The target was a VRR-NUC domain-containing protein, possibly represented by just one of its domains. The site was a helical face with its neighbouring loops and a short stretch of strand, and the binder was an antibody Fv.

Target sequence: MSESKLQKKILDWLKENGCWVFKTVVCNRSGIPDVIGCTPKGRLFGIEVKYGSNKASQLQEYNLREIAKRGGIAILAYDLETVKKEISNE

Starting design: VH: EVQLVESGGGLVQPGGSLRLSCVASGFTSDDADYNWVRQAPGKGLEWLSYINDLIGVIYYADSVKGRFTISRDNAKNSMYLQMNSLRAEDTAVYYCVRIDPIDFGNPDSTMEVSWGQGTLVTVSS VL: DIVMTQSPLSLPVTPGEPASISCRSSQSLLSDGLNELDWYLQKPGQSPQLLIYLASNRASGVPDRFSGSGSGTDFTLKISRVEAEDVGVYYCMQSRNPNTFGQGTRLEIK

Co-folded model of the target and the binder:
């Protein structure tokens, strides 16, 4: 499994479960979460996708914390099950 | 000033268990990462575990995975390391480490790292 | 696993002279334009303290005779003029996957 394959699984699941979601490609800031979207109830989420033992960079963690501080759903995901748990608990 | 106080070290037999505690004070932000690091006598530093409550992430070094568990009690400003199945090679001083991360939205922000004084764990027959 | 290799492991230095410590990683530490590499000093009988974070930024209270440089896999800590208070063991640490210290470099006054 690669990080990109995991990301695709996450995107597909989110779409299948009613989320408005997109993959970030080019942004004017570094470390923006790989996946940004909104739950069916309108709650913003940001998901940083990682595979194996790779940590989020300090900048990626910063952006996740900024989302969380404002009441968004911030996820550092190493598997799809974490995403399912966090999004379903909104 | 941030202060970290470790406790719970002592002498234990191989196969035994210990629970280390770390109490934090003097911080101004709840936005921090906590780590455990150990140093065997006369040896270098070895990182063991990391917890970030805000984004719900825990990491372990392979040397302790499955035997050690990091946890945190935010109401008590405390962090814990539960150590099971202890071995002679686990003999070390154990440090609690708090990282106050950079606020990248603030150009004056710096990364701050605080270490406790360490607590000695001796695993011996 | 990322392996961190420091050299030299022992560094005797005459006071007032410069010192340089190398740290190499088995994989790039560059992520989002940041090198996830920090330097720590452990003085005799003390807990470690942060010197440099993200390869080149001095931590609060660290004298400007300390500087860090490098990118990717090769990093250097320099002390422009060694003082007696600089004695101790210097460690680099990567924080990209997940965290690993180098073996340490013992700086001594000769």
């Amino acid at each position: 499994m690669s990080e990109s394959k995991l990301q695709k699984k996450i995107l597909d699941w989110l779409k299948e479960n009613g989320c408005w979601v997109f993959k970030t490609v080019v942004c004017n800031r570094s470390g923006i979460p790989d996946v940004i979207g909104c739950t069916p109830k309108g709650r913003l989420f940001g998901i940083e996708v990682k595979y194996g033992s790779n940590k989020a960079s300090q900048l990626q963690e910063y952006n996740l914390r900024e989302i969380a501080k404002r009441g968004g759903i911030a996820i550092l995901a190493y598997d799809l099950e974490t995403v399912k748990k966090e999004i379903s608990n909104e | 000033e941030v202060q970290l106080v470790e406790s719970g070290g002592g002498l234990v037999q191989p196969g035994g268990s210990l629970r280390l505690s770390c109490v934090a004070s003097g911080f101004t932000s709840d936005d921090a990462d906590y780590n455990w690091v150990r140093q065997a006598p006369g040896k270098g530093l070895e990182w063991l575990s990391y917890i970030n409550d805000l984004i719900g992430v825990i990491y372990y070094a392979d040397s302790v995975k499955g035997r050690f568990t990091i946890s945190r009690d935010n109401a008590k400003n405390s962090m814990y390391l539960q150590m099971n199945s202890l071995r002679a090679e686990d003999t070390a001083v154990y440090y609690c480490v708090r990282i106050d991360p950079i606020d990248f939205g603030n150009p004056d922000s710096t990364m701050e790292v605080s270490w406790g004084q360490g607590t000695l764990v001796t695993v011996s027959s | 696993d990322i392996v961190m290799t420091q050299s030299p492991l022992s560094l005797p230095v005459t006071p007032g002279e410069p010192a340089s410590i190398s740290c190499r990683s088995s994989q790039s530490l560059l992520s989002d334009g940041l090198n996830e590499l920090d330097w720590y000093l452990q003085k005799p009988g003390q807990s470690p303290q942060l010197l440099i974070y993200l390869a080149s930024n001095r931590a609060s209270g660290v004298p400007d005779r300390f500087s860090g440089s490098g990118s990717g896999t090769d990093f250097t800590l320099k002390i422009s003029r060694v003082e007696a208070e600089d004695v101790g063991v210097y460690y680099c640490m990567q924080s990209r996957n997940p965290n690993t210290f180098g073996q340490g470099t013992r700086l001594e006054i000769k």

Every structure here was predicted and every binding outcome inferred from those predictions, with nothing measured. Residues are numbered sequentially along each chain rather than by an antibody convention. Binder residues carry VH or VL, and unprefixed residues belong to the target.

In the starting model, VH covered the helix from Q58 to K69 and reached L76 and Y78, while VL met the stretch from S53 to Q60. A script made each variant from the best design so far, the incumbent.

The first variant combined VH P101D in CDR-H3 with VL S31Q in CDR-L1. The proline had rested against R65, and the serine had only grazed S57. Predicted affinity decreased, and the pair was dropped. VH D101 formed a salt bridge with R65 but also sat near the like-charged E61, and VH D31 lost its own bridge to R65. VL Q31 lay against S57 and hydrogen bonded to K50. Trading one salt bridge for another while adding repulsion may have been the cost, though neither change was tested alone.

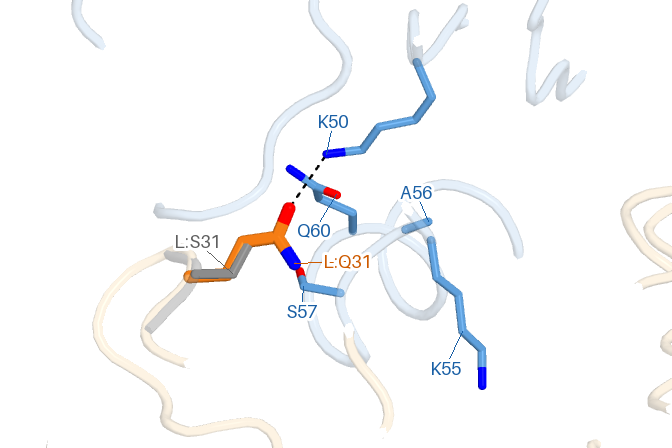
VL S31Q near K50, K55, S57 and Q60, with the old side chain in gray, the new one in orange and target residues in blue. In every panel, a dashed line is a polar contact in that particular model; the text goes by what most predictions agree on, which may be fewer bonds.

VH P101W replaced the same proline beside R65 with the largest aromatic side chain. This variant was predicted to bind far more weakly and was discarded. It could not be placed on the target with confidence, so its contacts were unknown. The indole may have been too bulky, or the loop may have depended on proline's restricted backbone.

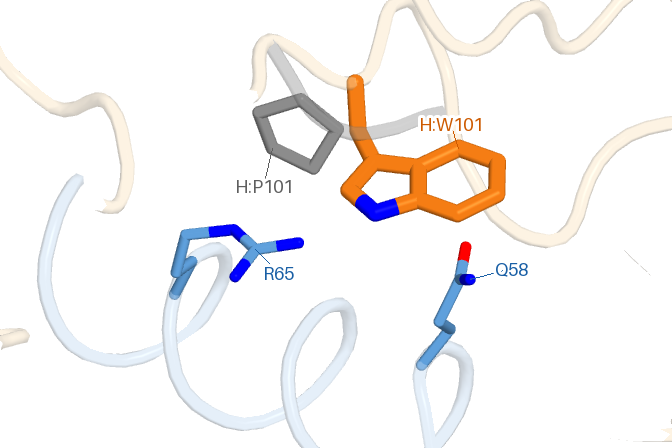
VH P101W laid onto the earlier design's pose, beside Q58 and R65.

In CDR-H2, VH V57T put a hydroxyl on a small branched side chain that touched L76. Predicted affinity was essentially unchanged, and valine stayed. Threonine still touched L76, presumably because the two residues have nearly the same shape.

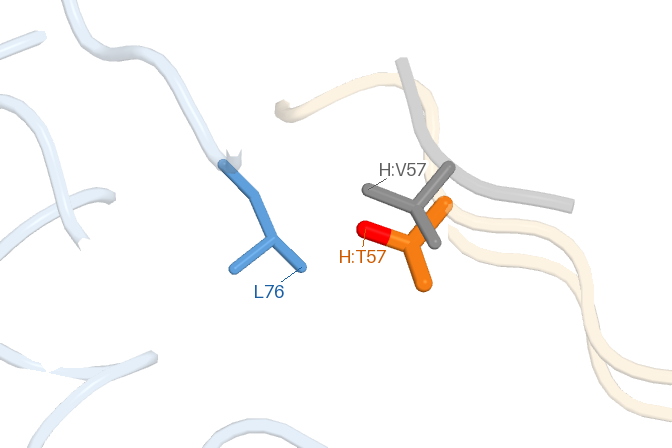
VH V57T next to L76.

The next variant paired VH P101N with VH D103G, altering the proline against R65 and an aspartate hydrogen bonded to Y62. It underperformed the incumbent in silico and was set aside. Asparagine still lay against R65, but glycine scarcely reached Y62, and the backbone hydrogen bond between VL R96 and K55 disappeared. Removing a proline and adding a glycine could both have loosened CDR-H3, an effect inseparable here from the lost bond to Y62.

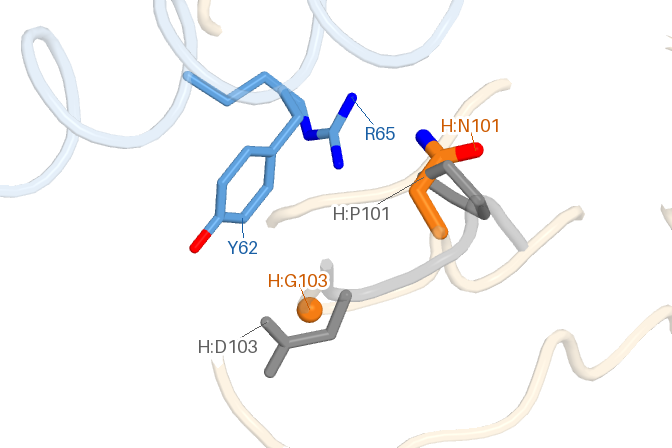
VH P101N and VH D103G with Y62 and R65.

VH G105K came together with VL D32S. The CDR-H3 glycine had bonded to Y62 through its backbone, while the CDR-L1 aspartate had hydrogen bonded to S57 and Q60 and leaned on Q60. The variant was predicted to bind about as tightly as the incumbent and was not adopted. Serine preserved the bonds to S57 and Q60 and touched L59, suggesting that those bonds needed no charge. Lysine kept the backbone bond and paired with E66, but its proximity to R70 may have offset that attraction.

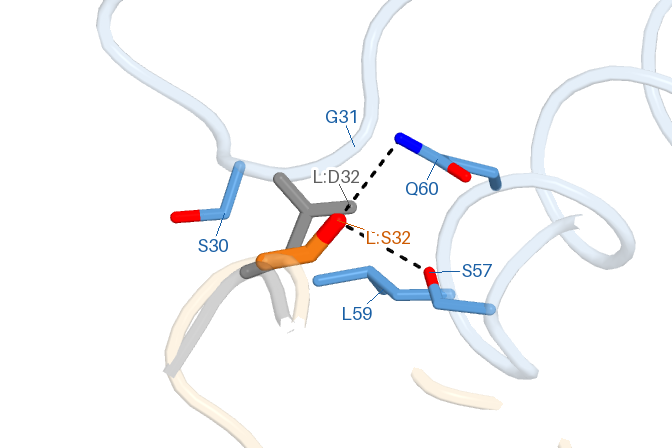
VL D32S among S30, G31, S57, L59 and Q60.

VH D33S removed a CDR-H1 carboxylate that sat close to the similarly charged E61. The modelled stability of the complex hardly moved, so the starting design remained the incumbent. Serine made no lasting contact with the target, although the VH I102 backbone gained a hydrogen bond to R65. The apparent repulsion had probably cost little.

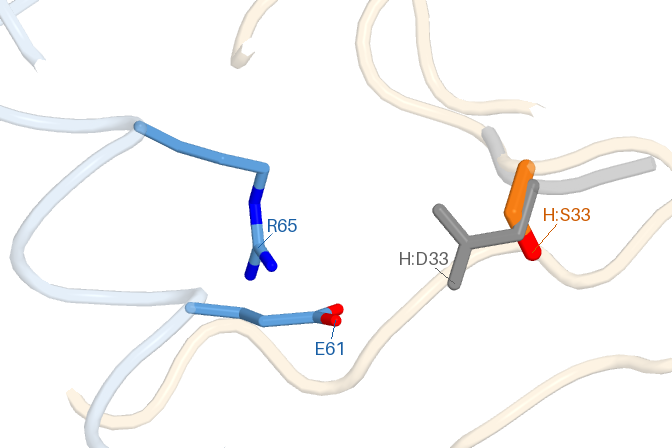
VH D33S near E61 and R65.

Another variant joined VH I55F in CDR-H2 to VL L34N in CDR-L1. The isoleucine had lain against E61 and L64, whereas the leucine had only brushed L59. Predicted affinity increased, and both changes passed into a new incumbent. Phenylalanine kept the isoleucine's contacts and extended to L76, while asparagine remained marginal at L59. Elsewhere, VH V57 reached Y78, VH Y59 reached S53 and the VH I102 backbone bonded to R65, although VH D31 lost its salt bridges to R65 and K69. Fuller coverage of the hydrophobic surface between helix and strand was a plausible explanation, but no variant separated it from the removal of a little-used leucine on VL.

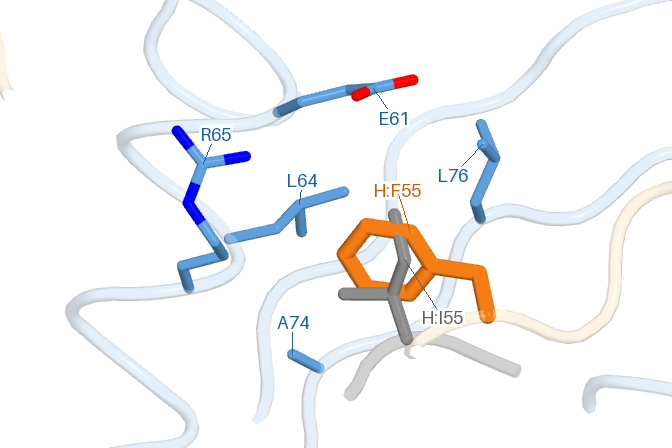
VH I55F with E61, L64, R65, A74 and L76.

On that background, VH F104Y was combined with VL D32L. The CDR-H3 phenylalanine had nestled against Q58, L59 and Y62, and the aspartate had touched G31 and Q60 while bonding to S57 and Q60. Together the changes were expected to reduce affinity, and neither was kept. Tyrosine retained the ring's partners, but leucine, whose side chain cannot hydrogen bond, only rested on Q60. The bonds from VL E36 to the Q58 backbone and from VH I102 to R65 also went. Lost polar contacts may have accounted for the result, though the added hydroxyl could have contributed.

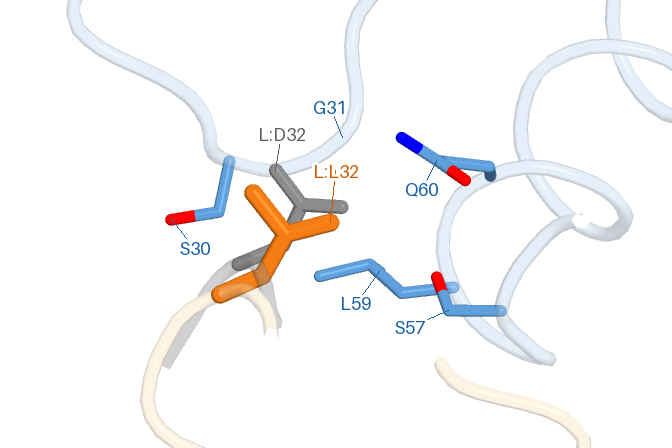
VL D32L among S30, G31, S57, L59 and Q60.

VH F104L, made alone, exchanged the ring against Q58, L59 and Y62 for a branched aliphatic group. The change was predicted to destabilize the complex, so phenylalanine stayed. Leucine touched the same residues, but VH I102 lost its backbone bond to R65 and VL D32 shifted its packing away from Q60. A broad, flat ring probably fitted this part of the helix better, a difference that the identity of the contacts alone would not reveal.

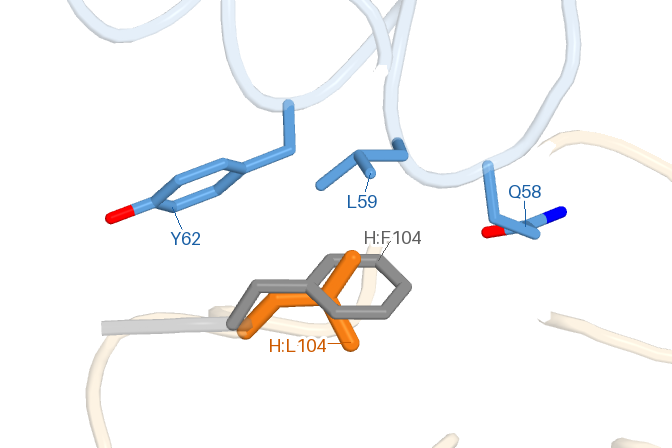
VH F104L against Q58, L59 and Y62.

VH F104G and VL D32N then removed that ring altogether and put an amide in place of the carboxylate bonded to S57 and Q60. This variant was predicted to bind more weakly and was rejected. Glycine only skimmed R29, S30 and L59, and asparagine kept just the bond to Q60. VH G105 lost its bond to Y62 and VH V57 left L76, while VH D31 and VH D33 gained salt bridges to R65. The pattern suggested that the Fv had shifted without its aromatic anchor, though the VL change may have shared responsibility.

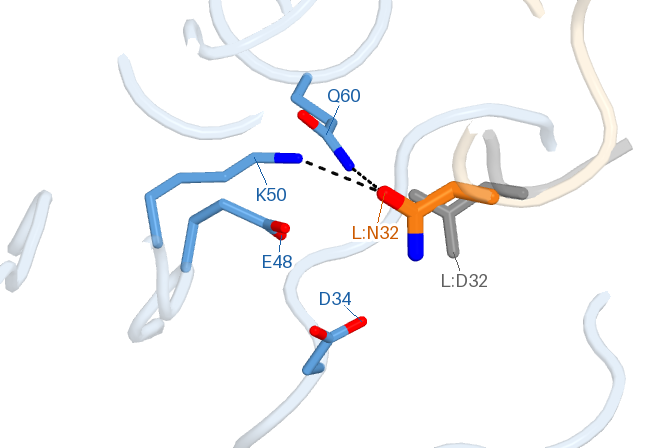
VL D32N with the target's D34, E48, K50 and Q60, the old binder laid onto the new pose.

VH Y50F deleted the hydroxyl of a CDR-H2 tyrosine that lay against K55 and hydrogen bonded to E61. In silico it performed on a par with the incumbent, which was retained. The ring still met K55, and the bond to E61 was gone. That bond probably offered little net benefit, as often happens when water can serve either partner equally well.

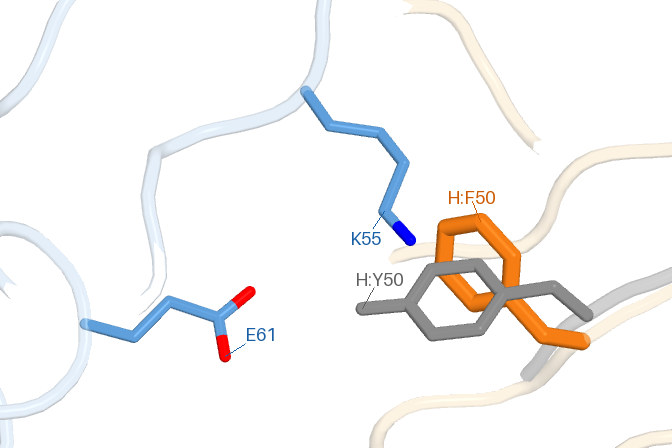
VH Y50F with K55 and E61.

Nearby, VH N52T altered a residue in only glancing contact with E61. No appreciable change in affinity was predicted, and asparagine was kept. Threonine had no persistent target partner. VH F55 gained contact with A74 and I75, while VH Y59 left S53 and VH I102 lost its bond to R65, so small gains and losses may have cancelled.

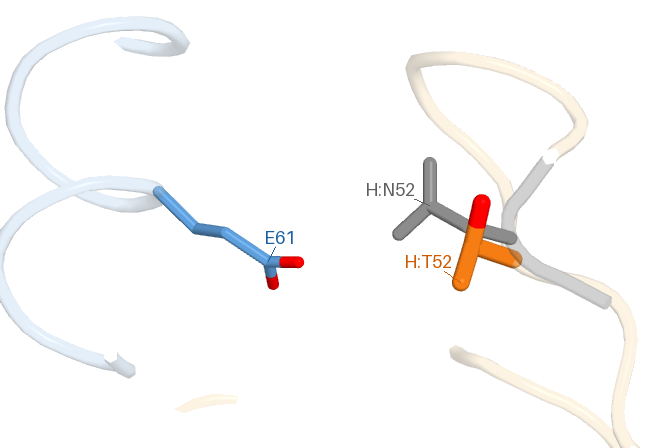
VH N52T near E61.

VH D33N was paired with VL P98Q, neutralizing the aspartate near E61 and replacing a CDR-L3 proline that rested on K55. Predicted affinity held level, and neither change was carried forward. Asparagine made only faint contact with E61. Glutamine engaged S53 through packing and through backbone and side-chain hydrogen bonds, but VL N97 lost its bond to that serine. The loop seemed to have redistributed its contacts without a net gain.

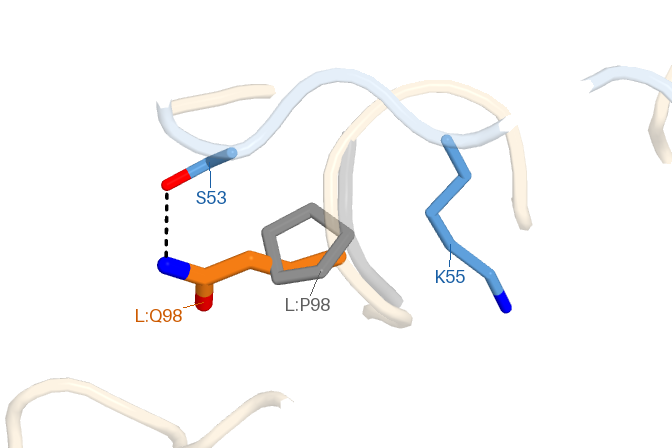
VL P98Q beside S53 and K55.

VH Y50R and VL S95D introduced opposite charges around K55. The tyrosine had touched K55 and bonded to E61, and the CDR-L3 serine had hardly reached K55. The complex was predicted to be about as stable as before, leaving the incumbent in place. Aspartate formed a salt bridge and a backbone hydrogen bond with K55, but arginine brought a positive charge against the same lysine, and VL N99 lost its bond there. The new attraction may have been spent offsetting those costs.

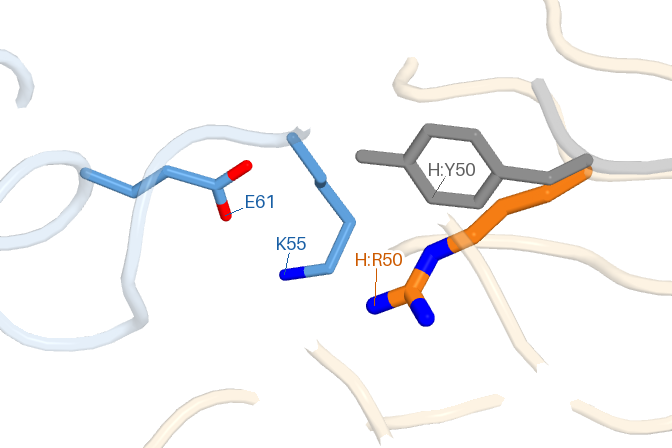
VH Y50R with K55 and E61.

VH Y59H placed a smaller, more polar ring in CDR-H2. The tyrosine had contacted S53, K55 and Y78, hydrogen bonding to Y78 and the N54 backbone. The change was expected to enhance affinity, and the variant became the incumbent. Histidine kept the packing against S53 and Y78 and the bond to Y78, but gave up K55 and N54, while VL N97 lost its bond to S53. These contacts did not explain the gain, though a compact ring may have sat more easily beside the polar loop.

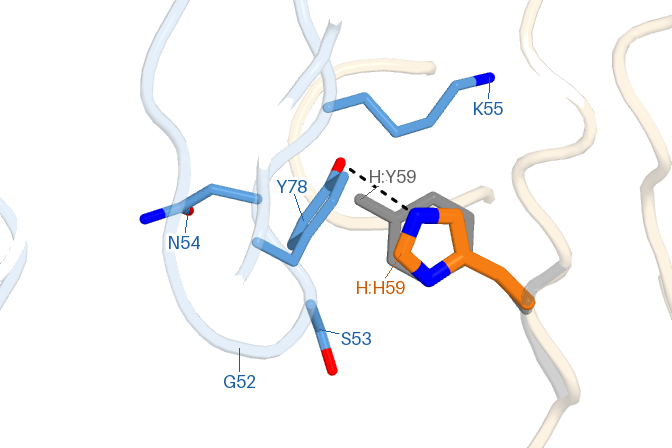
VH Y59H among G52, S53, N54, K55 and Y78.

The best design overall carried VH I55F, VH Y59H and VL L34N. It had a confidently modelled interface and was predicted to bind far more tightly than the start.

Final design: VH: EVQLVESGGGLVQPGGSLRLSCVASGFTSDDADYNWVRQAPGKGLEWLSYINDLFGVIHYADSVKGRFTISRDNAKNSMYLQMNSLRAEDTAVYYCVRIDPIDFGNPDSTMEVSWGQGTLVTVSS VL: DIVMTQSPLSLPVTPGEPASISCRSSQSLLSDGNNELDWYLQKPGQSPQLLIYLASNRASGVPDRFSGSGSGTDFTLKISRVEAEDVGVYYCMQSRNPNTFGQGTRLEIK

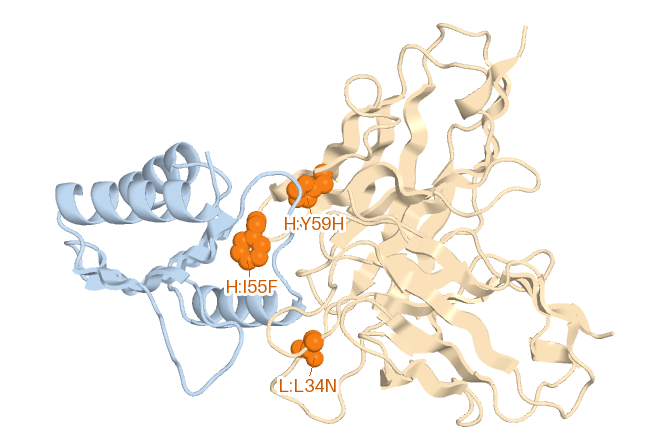
The whole final complex, with the target in pale blue, the binder in pale orange and side chains that differ from the start as orange spheres.

For this target, the predictions favored ring-shaped side chains on VH, bordered by polar contacts from VL. The clearest preferences were phenylalanine at VH 104, against Q58, L59 and Y62, and histidine over tyrosine at VH 59, beside S53 and Y78. Phenylalanine at VH 55, which finally covered L64, A74 and L76, was favored jointly with asparagine at VL 34. Proline remained the preferred residue at VH 101 by R65. VL 32 appeared to suit aspartate or serine, each able to bond to both S57 and Q60, although that evidence came from paired changes.

The predictions argued most strongly against tryptophan at VH 101, and also against giving up the VH 104 ring or combining changes likely to loosen CDR-H3. The substitutions tried at VH 33, 50, 52 and 57 were tolerated without benefit. No variant that added a salt bridge along with a nearby like-charge pairing improved predicted affinity.